Designing an antibody Fv against FagA

This site on FagA, a protein from Pseudomonadaceae, poses a problem of mixed chemistry. Its mostly helical surface sets leucines, an isoleucine and a tryptophan among acidic and basic side chains, so a binder has to cover nonpolar groups while leaving charges paired or exposed to water. Every structure and outcome described here comes from computational prediction, and none is measured.

The target sequence: MDAWRVSRITLELLLDTACDPALPWHWRSLCLDRAYRPLRVMQQQALDPARQRSLTMLLNRLATLRLEPSLSFTESAKGHPYE

The starting Fv: VH: QVQLQESGPGLVAPSQSLSITCTVSGFSLTSYGMNWVRQPPGKGLEWLGMILIGGVTAYNSALKSRLSISKDNSKSQVFLKMNSLHTDDTARYYCARGLWSGKSYWGQGTTVTVSS VL: DIVLTQSPASLSASVGETVTITCRASGNIDGFLAWYQQKQGKSPQLLVYYKNYLADGVPSRFSGSGSGTQYSLKINSLQPDDFGSYYCQHFDDIPTFGGGTKLEIK

In silico complex, binder last:
């Protein structure tokens, strides 16, 4: 199995895990931090436009997950003035 | 509440194909990936494969030439297909959500016997 | 692929004893390891995730530890309900299970 496909599977698994609200938030953060390992491999292997588009979509997903209130280390999100 | 239920054929002849359906409720397949695991009688757990939220699949490398996993998000169903069955494929087959995620859910499993 | 090797394959112990089961990975998995318990005739149940976090409802007499390629599950003060099979699973790459450890009453 080539390095692109293995890394994409690993990255998507980590991102899917980070979406799980049943996980403790520190575990979700660890998954997002770990995602940079397969991401760097994919960046090195994204030599054609189709891979570059897929990588861009996954990068956007990672960025969105980092901005979610459930991943911001707040236990009182429902009490947050903004929310 | 979260529920998973496998439905399979029970008895299958060698060389034929196996199809198992996992029907889920209490959550959306657009929010969680799903896993297939089997256990031969008296033996250990064997991870077969998974389907991620976006539909990407991964398979046990020893079995991947015979396995196919798919899903229908709108029907809340995940499908396992295995071709070219051997008697060694006799096992209890499980679908599971959240194998490593702090709270895991497993179906009861369905037994498949491969026998002539 | 990462291979997980559990030891021992089987273990006999008495109620009240403390036991340790080990899991060795063929490559560094950085704590991305879970432990499962399976009682005879039942579906597996998650005990421990990310090397040492207890799943919901798991008693504190269970504990996980380890790093890198070596991990352990310790069960203090064995209860009758603890007998069954135990499996490690890694998650850092394409997931795989260890071969299992059968814990039997002496």
């Amino acid at each position: 199995m080539d390095a692109w496909r293995v890394s994409r599977i690993t990255l998507e698994l980590l991102l899917d895990t980070a979406c799980d609200p049943a996980l403790p938030w520190h575990w979700r953060s660890l998954c997002l931090d770990r995602a940079y390992r397969p991401l760097r491999v994919m960046q090195q292997q994204a030599l054609d436009p189709a891979r570059q588009r897929s990588l861009t979509m996954l990068l956007n997903r990672l960025a969105t997950l980092r901005l979610e209130p459930s991943l911001s280390f707040t236990e009182s999100a429902k009490g947050h003035p903004y929310e | 509440q979260v529920q998973l239920q496998e439905s399979g054929p029970g008895l299958v002849a060698p060389s034929q194909s196996l199809s198992i359906t996992c029907t889920v409720s209490g959550f959306s397949l657009t929010s969680y990936g799903m896993n297939w695991v089997r256990q031969p009688p008296g033996k250990g757990l064997e991870w077969l494969g998974m389907i991620l939220i976006g539909g990407v699949t991964a398979y046990n490398s020893a079995l991947k030439s015979r396995l196919s996993i798919s899903k229908d998000n709108s029907k809340s169903q995940v499908f396992l297909k295995m071709n070219s069955l051997h008697t060694d494929d006799t096992a209890r087959y499980y679908c599971a959500r959240g194998l490593w995620s702090g709270k895991s859910y497993w179906g009861q499993g369905t037994t498949v016997t491969v026998s002539s | 692929d990462i291979v997980l090797t559990q030891s021992p394959a089987s273990l006999s112990a008495s109620v009240g004893e403390t036991v340790t089961i080990t899991c060795r990975a063929s490559g560094n998995i950085d704590g991305f390891l879970a432990w499962y318990q399976q009682k005879q005739g039942k579906s597996p149940q998650l005990l421990v995730y990310y090397k040492n976090y207890l799943a919901d409802g798991v008693p504190s007499r269970f504990s996980g530890s380890g790093s890198g390629t070596q991990y352990s599950l310790k069960i203090n003060s064995l209860q009758p309900d603890d007998f069954g099979s135990y499996y490690c699973q890694h998650f850092d790459d394409i997931p795989t299970f260890g071969g299992g450890t059968k814990l039997e009453i002496k």

Numbering is sequential along each chain. Binder residues carry the label VH or VL, and unlabelled residues belong to FagA. Each candidate is made from, and compared with, the best design so far, called the parent sequence. Its mutations are carried forward only where stated.

1. What does VH L52V, in CDR-H2, do? Result: It is predicted to be strongly harmful. VH Leu52 lies against Glu12 and Leu13, whereas the valine candidate cannot be placed reliably on FagA. Valine is shorter and branches nearer the backbone, so it may fail to reach this helix, though there are no new contacts to confirm that.

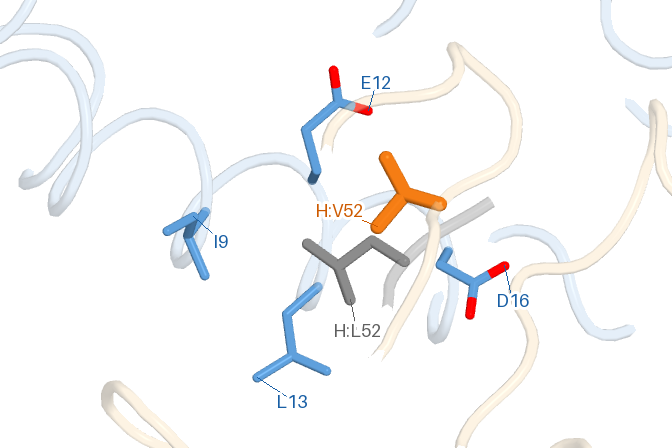
VH L52V is shown with the old side chain in gray, the new one in orange, and FagA Ile9, Glu12, Leu13 and Asp16 in blue. In every panel, a dashed line is a polar contact in that particular model; the text goes by what most predictions agree on, which may be fewer bonds.

2. How does VH S101F, in CDR-H3, fare? Result: The mutation is predicted to be harmful. VH Ser101 hydrogen-bonds to Asp20 and touches Leu23. Phenylalanine reaches Thr17, Leu23 and Trp27 but gives up the hydrogen bond, and VH Val56 loses Glu12. The added nonpolar contact apparently does not repay the cost of fitting a large ring here.

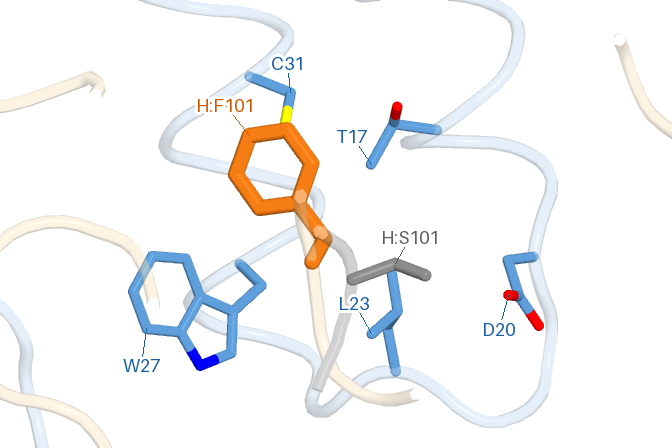
VH S101F is shown with FagA Thr17, Asp20, Leu23 and Trp27.

3. What follows from VL D30Q, in CDR-L1? Result: The predicted effect is harmful. VL Asp30 forms salt bridges with Arg34 and Arg37. Glutamine hydrogen-bonds to both and still rests on Arg34, but it is neutral, which suggests that this pair of arginines is better served by a negative charge.

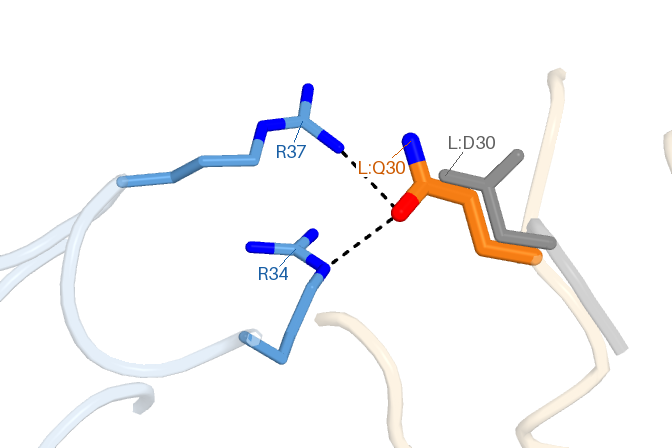
VL D30Q appears beside FagA Arg34 and Arg37.

4. What happens with VH W100Y, in CDR-H3? Result: This is predicted to be helpful, and it enters the parent sequence. VH Trp100 contacts Leu13 and Thr17, while tyrosine keeps only Leu13. The smaller ring may fit more comfortably, but the contacts alone do not explain the gain.

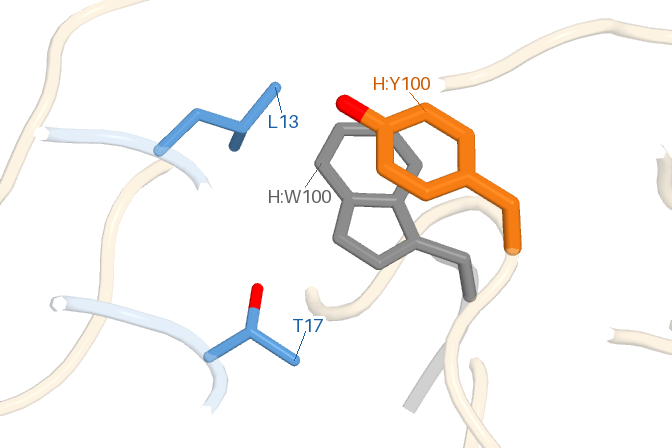
VH W100Y is drawn with FagA Leu13 and Thr17.

5. How does VH I53R/L99D, spanning CDR-H2 and CDR-H3, compare? Result: The pair is predicted to be strongly harmful. VH Ile53 rests on Asp16 and makes a backbone hydrogen bond to it, while VH Leu99 has no consistent partner on FagA. With both nonpolar side chains replaced by charged ones, no dependable complex emerges, and this candidate cannot separate their effects.

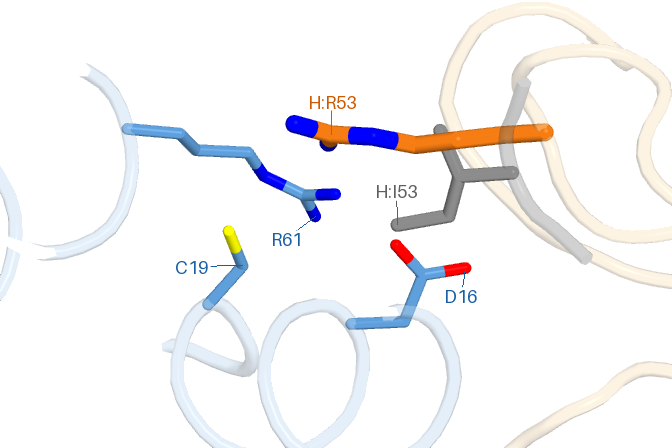
VH I53R is shown with FagA Asp16, Cys19 and Arg61.

6. What comes of VL I29W/D93L, in CDR-L1 and CDR-L3? Result: Together they are predicted to be very harmful. In the parent sequence, VL Ile29 only grazes Arg34, and VL Asp93 brushes Val6 and Thr10. The candidate's position on FagA is uncertain. Added bulk at the first site, lost polarity at the second, or both could be responsible.

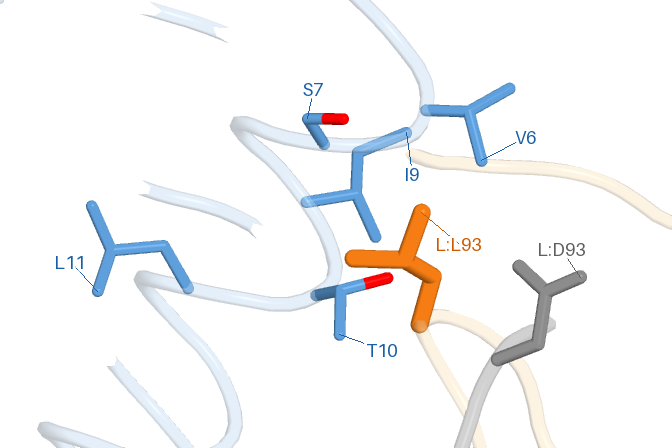
VL D93L is overlaid on the earlier design's pose, near FagA Val6, Ile9 and Thr10.

7. What does VH I53R do alone? Result: It is predicted to be harmful, though less so than when paired with VH L99D. Arginine forms a salt bridge with Asp16, but the backbone hydrogen bond disappears and the new charge sits near Arg61. That loss and the likely repulsion seem to outweigh both the bridge and new contacts of VL Tyr49 with Pro24 and VL Ile94 with Met1.

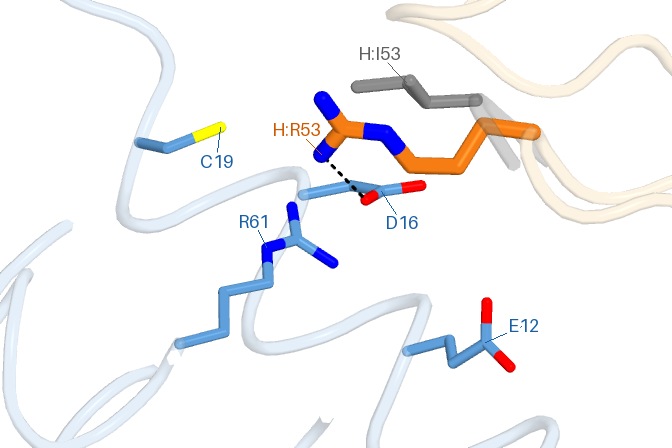
VH I53R appears with FagA Glu12, Asp16, Cys19 and Arg61.

8. What is the effect of VL D93A, in CDR-L3? Result: Alanine is predicted to be helpful and joins the parent sequence. Where aspartate skims Val6 and Thr10, the methyl group settles against Ile9. VH Leu52 also gains Ile9, VL Ile94 trades Ile9 for Met1, and VL Asp92 loses its salt bridge to Arg34. A small nonpolar group plausibly suits this spot better than an unpaired charge.

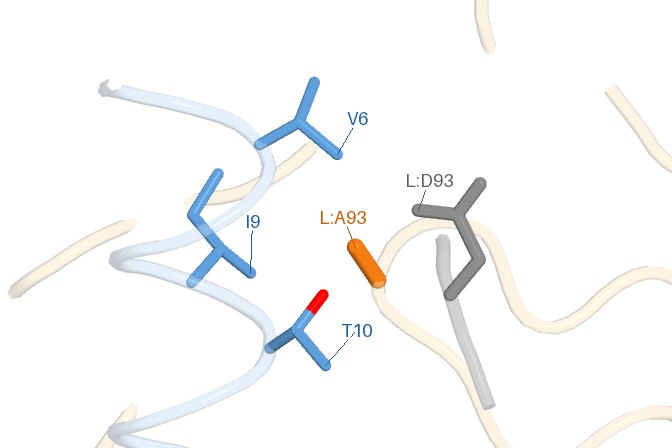
VL D93A is drawn with FagA Val6, Ile9 and Thr10.

9. How does VH I53G, in CDR-H2, turn out? Result: Glycine is predicted to be harmful. Both the packing and the backbone hydrogen bond to Asp16 vanish. VH Val56 shifts from Glu12 to Ile9, VL Ala93 gains Val6, and VH Ser101 loses the Trp27 contact it has in the parent sequence. Isoleucine may hold the loop in a hydrogen-bonding shape that flexible glycine does not maintain.

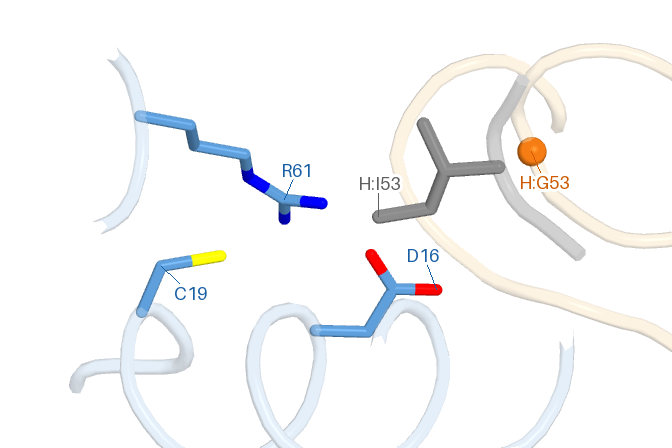
VH I53G is shown beside FagA Asp16, Cys19 and Arg61.

10. What does VH Y100L, in CDR-H3, bring? Result: A harmful effect is predicted. VH Tyr100 sits against Leu13, whereas leucine leaves it and makes only glancing contact with Trp27. VH Ser101 loses Trp27 as well. Since both tryptophan and tyrosine reach Leu13, an aromatic ring probably supplies the necessary length and shape.

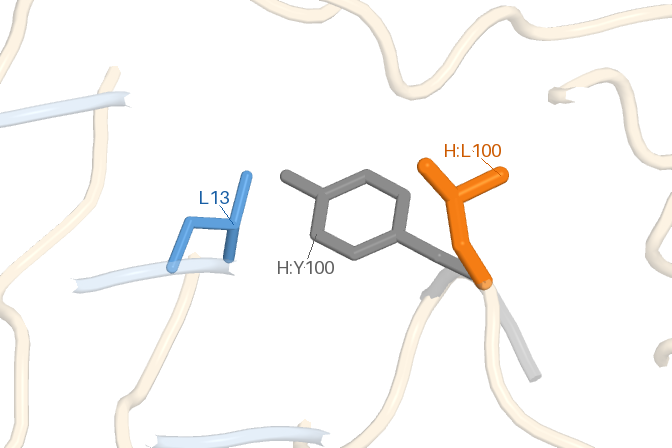
VH Y100L appears with FagA Leu13.

11. How does VH V56I/L99D, in CDR-H2 and CDR-H3, fare? Result: The combination is predicted to be harmful. VH Ile56 keeps valine's contact with Glu12 and adds Arg8 and Ile9, but VH Asp99 brings a negative charge close to Asp20. VH Leu52 loses Ile9, and VH Ser101 loses Trp27. Repulsion between the aspartates is a plausible cause, although neither mutation is tested alone.

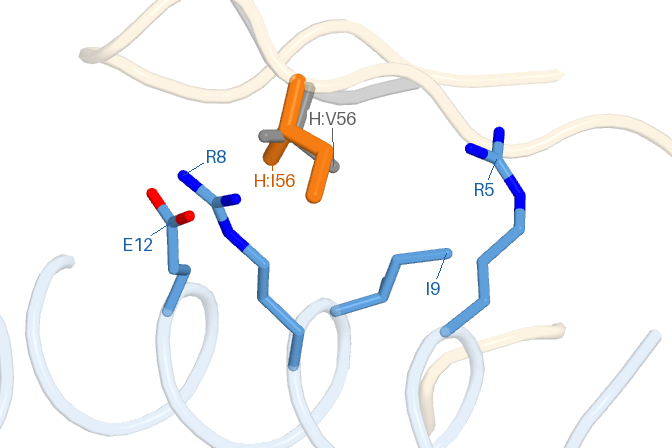
VH V56I is drawn with FagA Arg5, Arg8, Ile9 and Glu12.

12. What does VH I53R do in the current parent sequence? Result: It is again predicted to be harmful. Arginine touches Asp16 without the backbone hydrogen bond, this time forming no salt bridge, and still lies near Arg61. VL Phe32 gains Leu14, but VH Val56 loses Glu12 and VH Ser101 loses Trp27. The repeat suggests that arginine suits this site poorly despite the neighbouring acid.

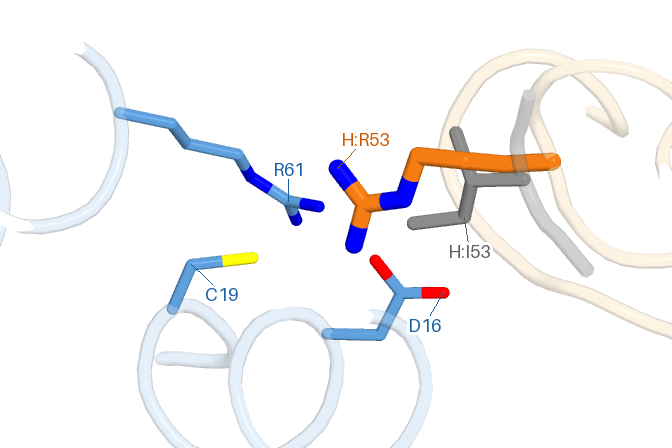
VH I53R is shown among FagA Asp16, Cys19 and Arg61.

13. What follows from VL A93L, in CDR-L3? Result: Leucine is predicted to be strongly harmful. It gives up alanine's contact with Ile9 and scarcely reaches Thr10 and Leu13. VL Ile94 loses Met1 and VH Ser101 loses Trp27, although VL Asp92 regains its bridge to Arg34. With alanine favored over both aspartate and leucine, small size seems to matter more here than hydrophobicity.

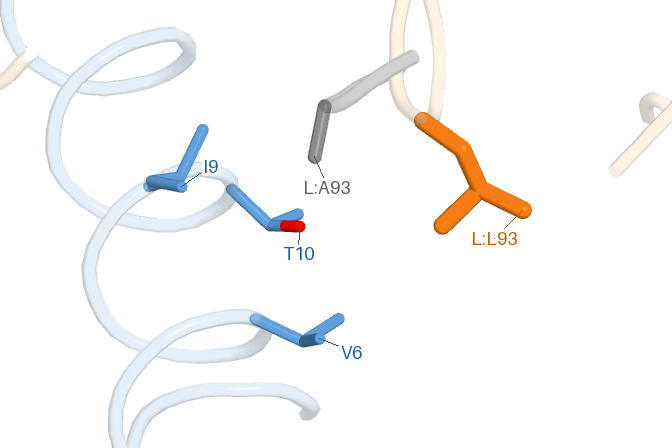
VL A93L appears beside FagA Val6, Ile9 and Thr10.

14. What happens with VL F32L, in CDR-L1? Result: This candidate's mutation is predicted to be very harmful. Both side chains contact Trp27 and Arg34, so their direct partners do not explain the drop. Elsewhere, VH Tyr32 loses a hydrogen bond to Asp20, VH Leu52 loses Ile9 and VH Ser101 loses Trp27, while VL Asp92 bridges to Arg34. The flat ring may help set the angle of the whole Fv.

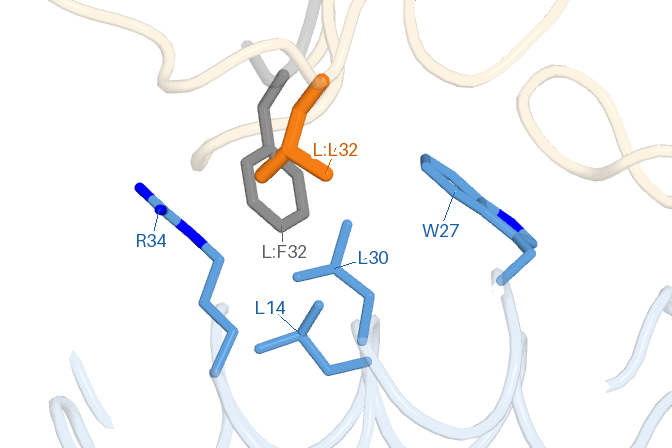
VL F32L is drawn with FagA Leu14, Trp27, Leu30 and Arg34.

15. How does VH V56I/A58S, both in CDR-H2, compare? Result: The pair is predicted to be helpful, and both mutations pass into the parent sequence. VH Ile56 extends from Glu12 to Arg8 and Ile9, VH Ser58 touches Ile9 as alanine does, and VH Leu52 releases Ile9. Wider coverage of the helix may explain the gain, but the credit cannot be assigned to either mutation alone.

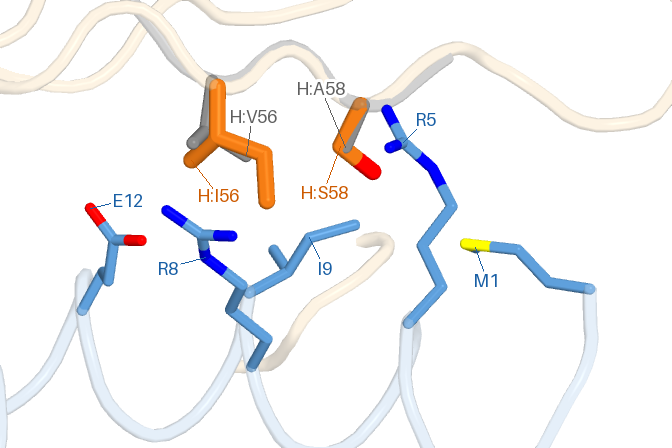
VH V56I/A58S is shown with FagA Met1, Arg5, Arg8, Ile9 and Glu12.

16. What is the effect of VL F91N, in CDR-L3? Result: It is predicted to be strongly harmful. VL Phe91 nestles against Leu13, Leu14 and Trp27, while asparagine holds no lasting contact. The VH Ile53 hydrogen bond goes too, and VH Ile56 and VH Ser58 lose Glu12 and Ile9 respectively. VH Tyr100 and VL Phe32 pick up Leu14, and VH Leu52 regains Ile9, but these apparently cannot replace a ring on this hydrophobic patch.

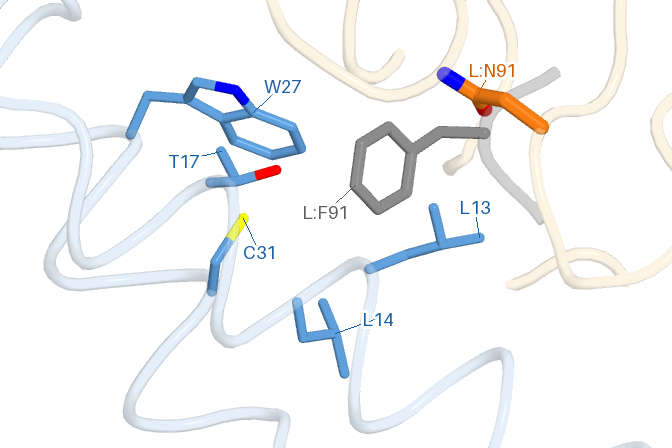
VL F91N appears with FagA Leu13, Leu14, Thr17 and Trp27.

The best design is candidate 15, which carries VH V56I/A58S/W100Y and VL D93A. It is predicted to be far better than the starting Fv, and its interface is modelled with confidence.

Its sequence: VH: QVQLQESGPGLVAPSQSLSITCTVSGFSLTSYGMNWVRQPPGKGLEWLGMILIGGITSYNSALKSRLSISKDNSKSQVFLKMNSLHTDDTARYYCARGLYSGKSYWGQGTTVTVSS VL: DIVLTQSPASLSASVGETVTITCRASGNIDGFLAWYQQKQGKSPQLLVYYKNYLADGVPSRFSGSGSGTQYSLKINSLQPDDFGSYYCQHFDAIPTFGGGTKLEIK

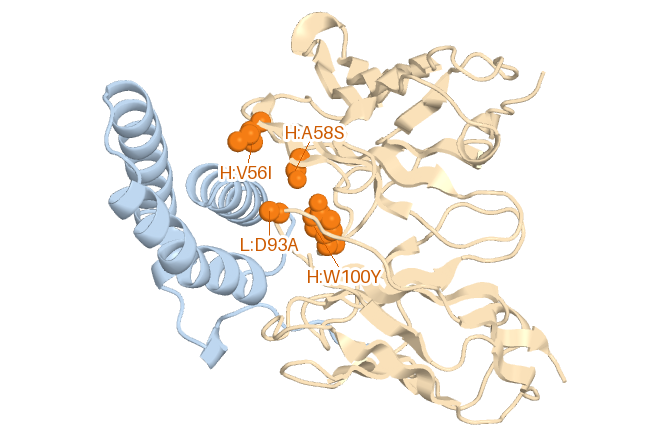
The whole final complex shows FagA in pale blue and the Fv in pale orange, with side chains that differ from the start as orange spheres.

For this target, the predictions favor aromatic cover over Leu13, Leu14 and Trp27, supplied by VL Phe91, VL Phe32 and VH Tyr100. Along the helix from Arg8 to Asp16, they favor sizeable aliphatic side chains: VH Leu52, VH Ile53 with its backbone hydrogen bond, and VH Ile56 in company with VH Ser58. Small residues are preferred at VL 93 and VH 101, and a negative charge at VL 30, facing Arg34 and Arg37.

The predictions argue against removing those rings, shortening VH Leu52, putting glycine at VH 53 or adding bulk at the two small positions. They also disfavor arginine at VH 53, near Arg61, and possibly aspartate at VH 99, near Asp20, which appears only in double mutants. An extra contact or salt bridge does not by itself signal stronger predicted binding, so each is best weighed against what the rest of the interface gives up.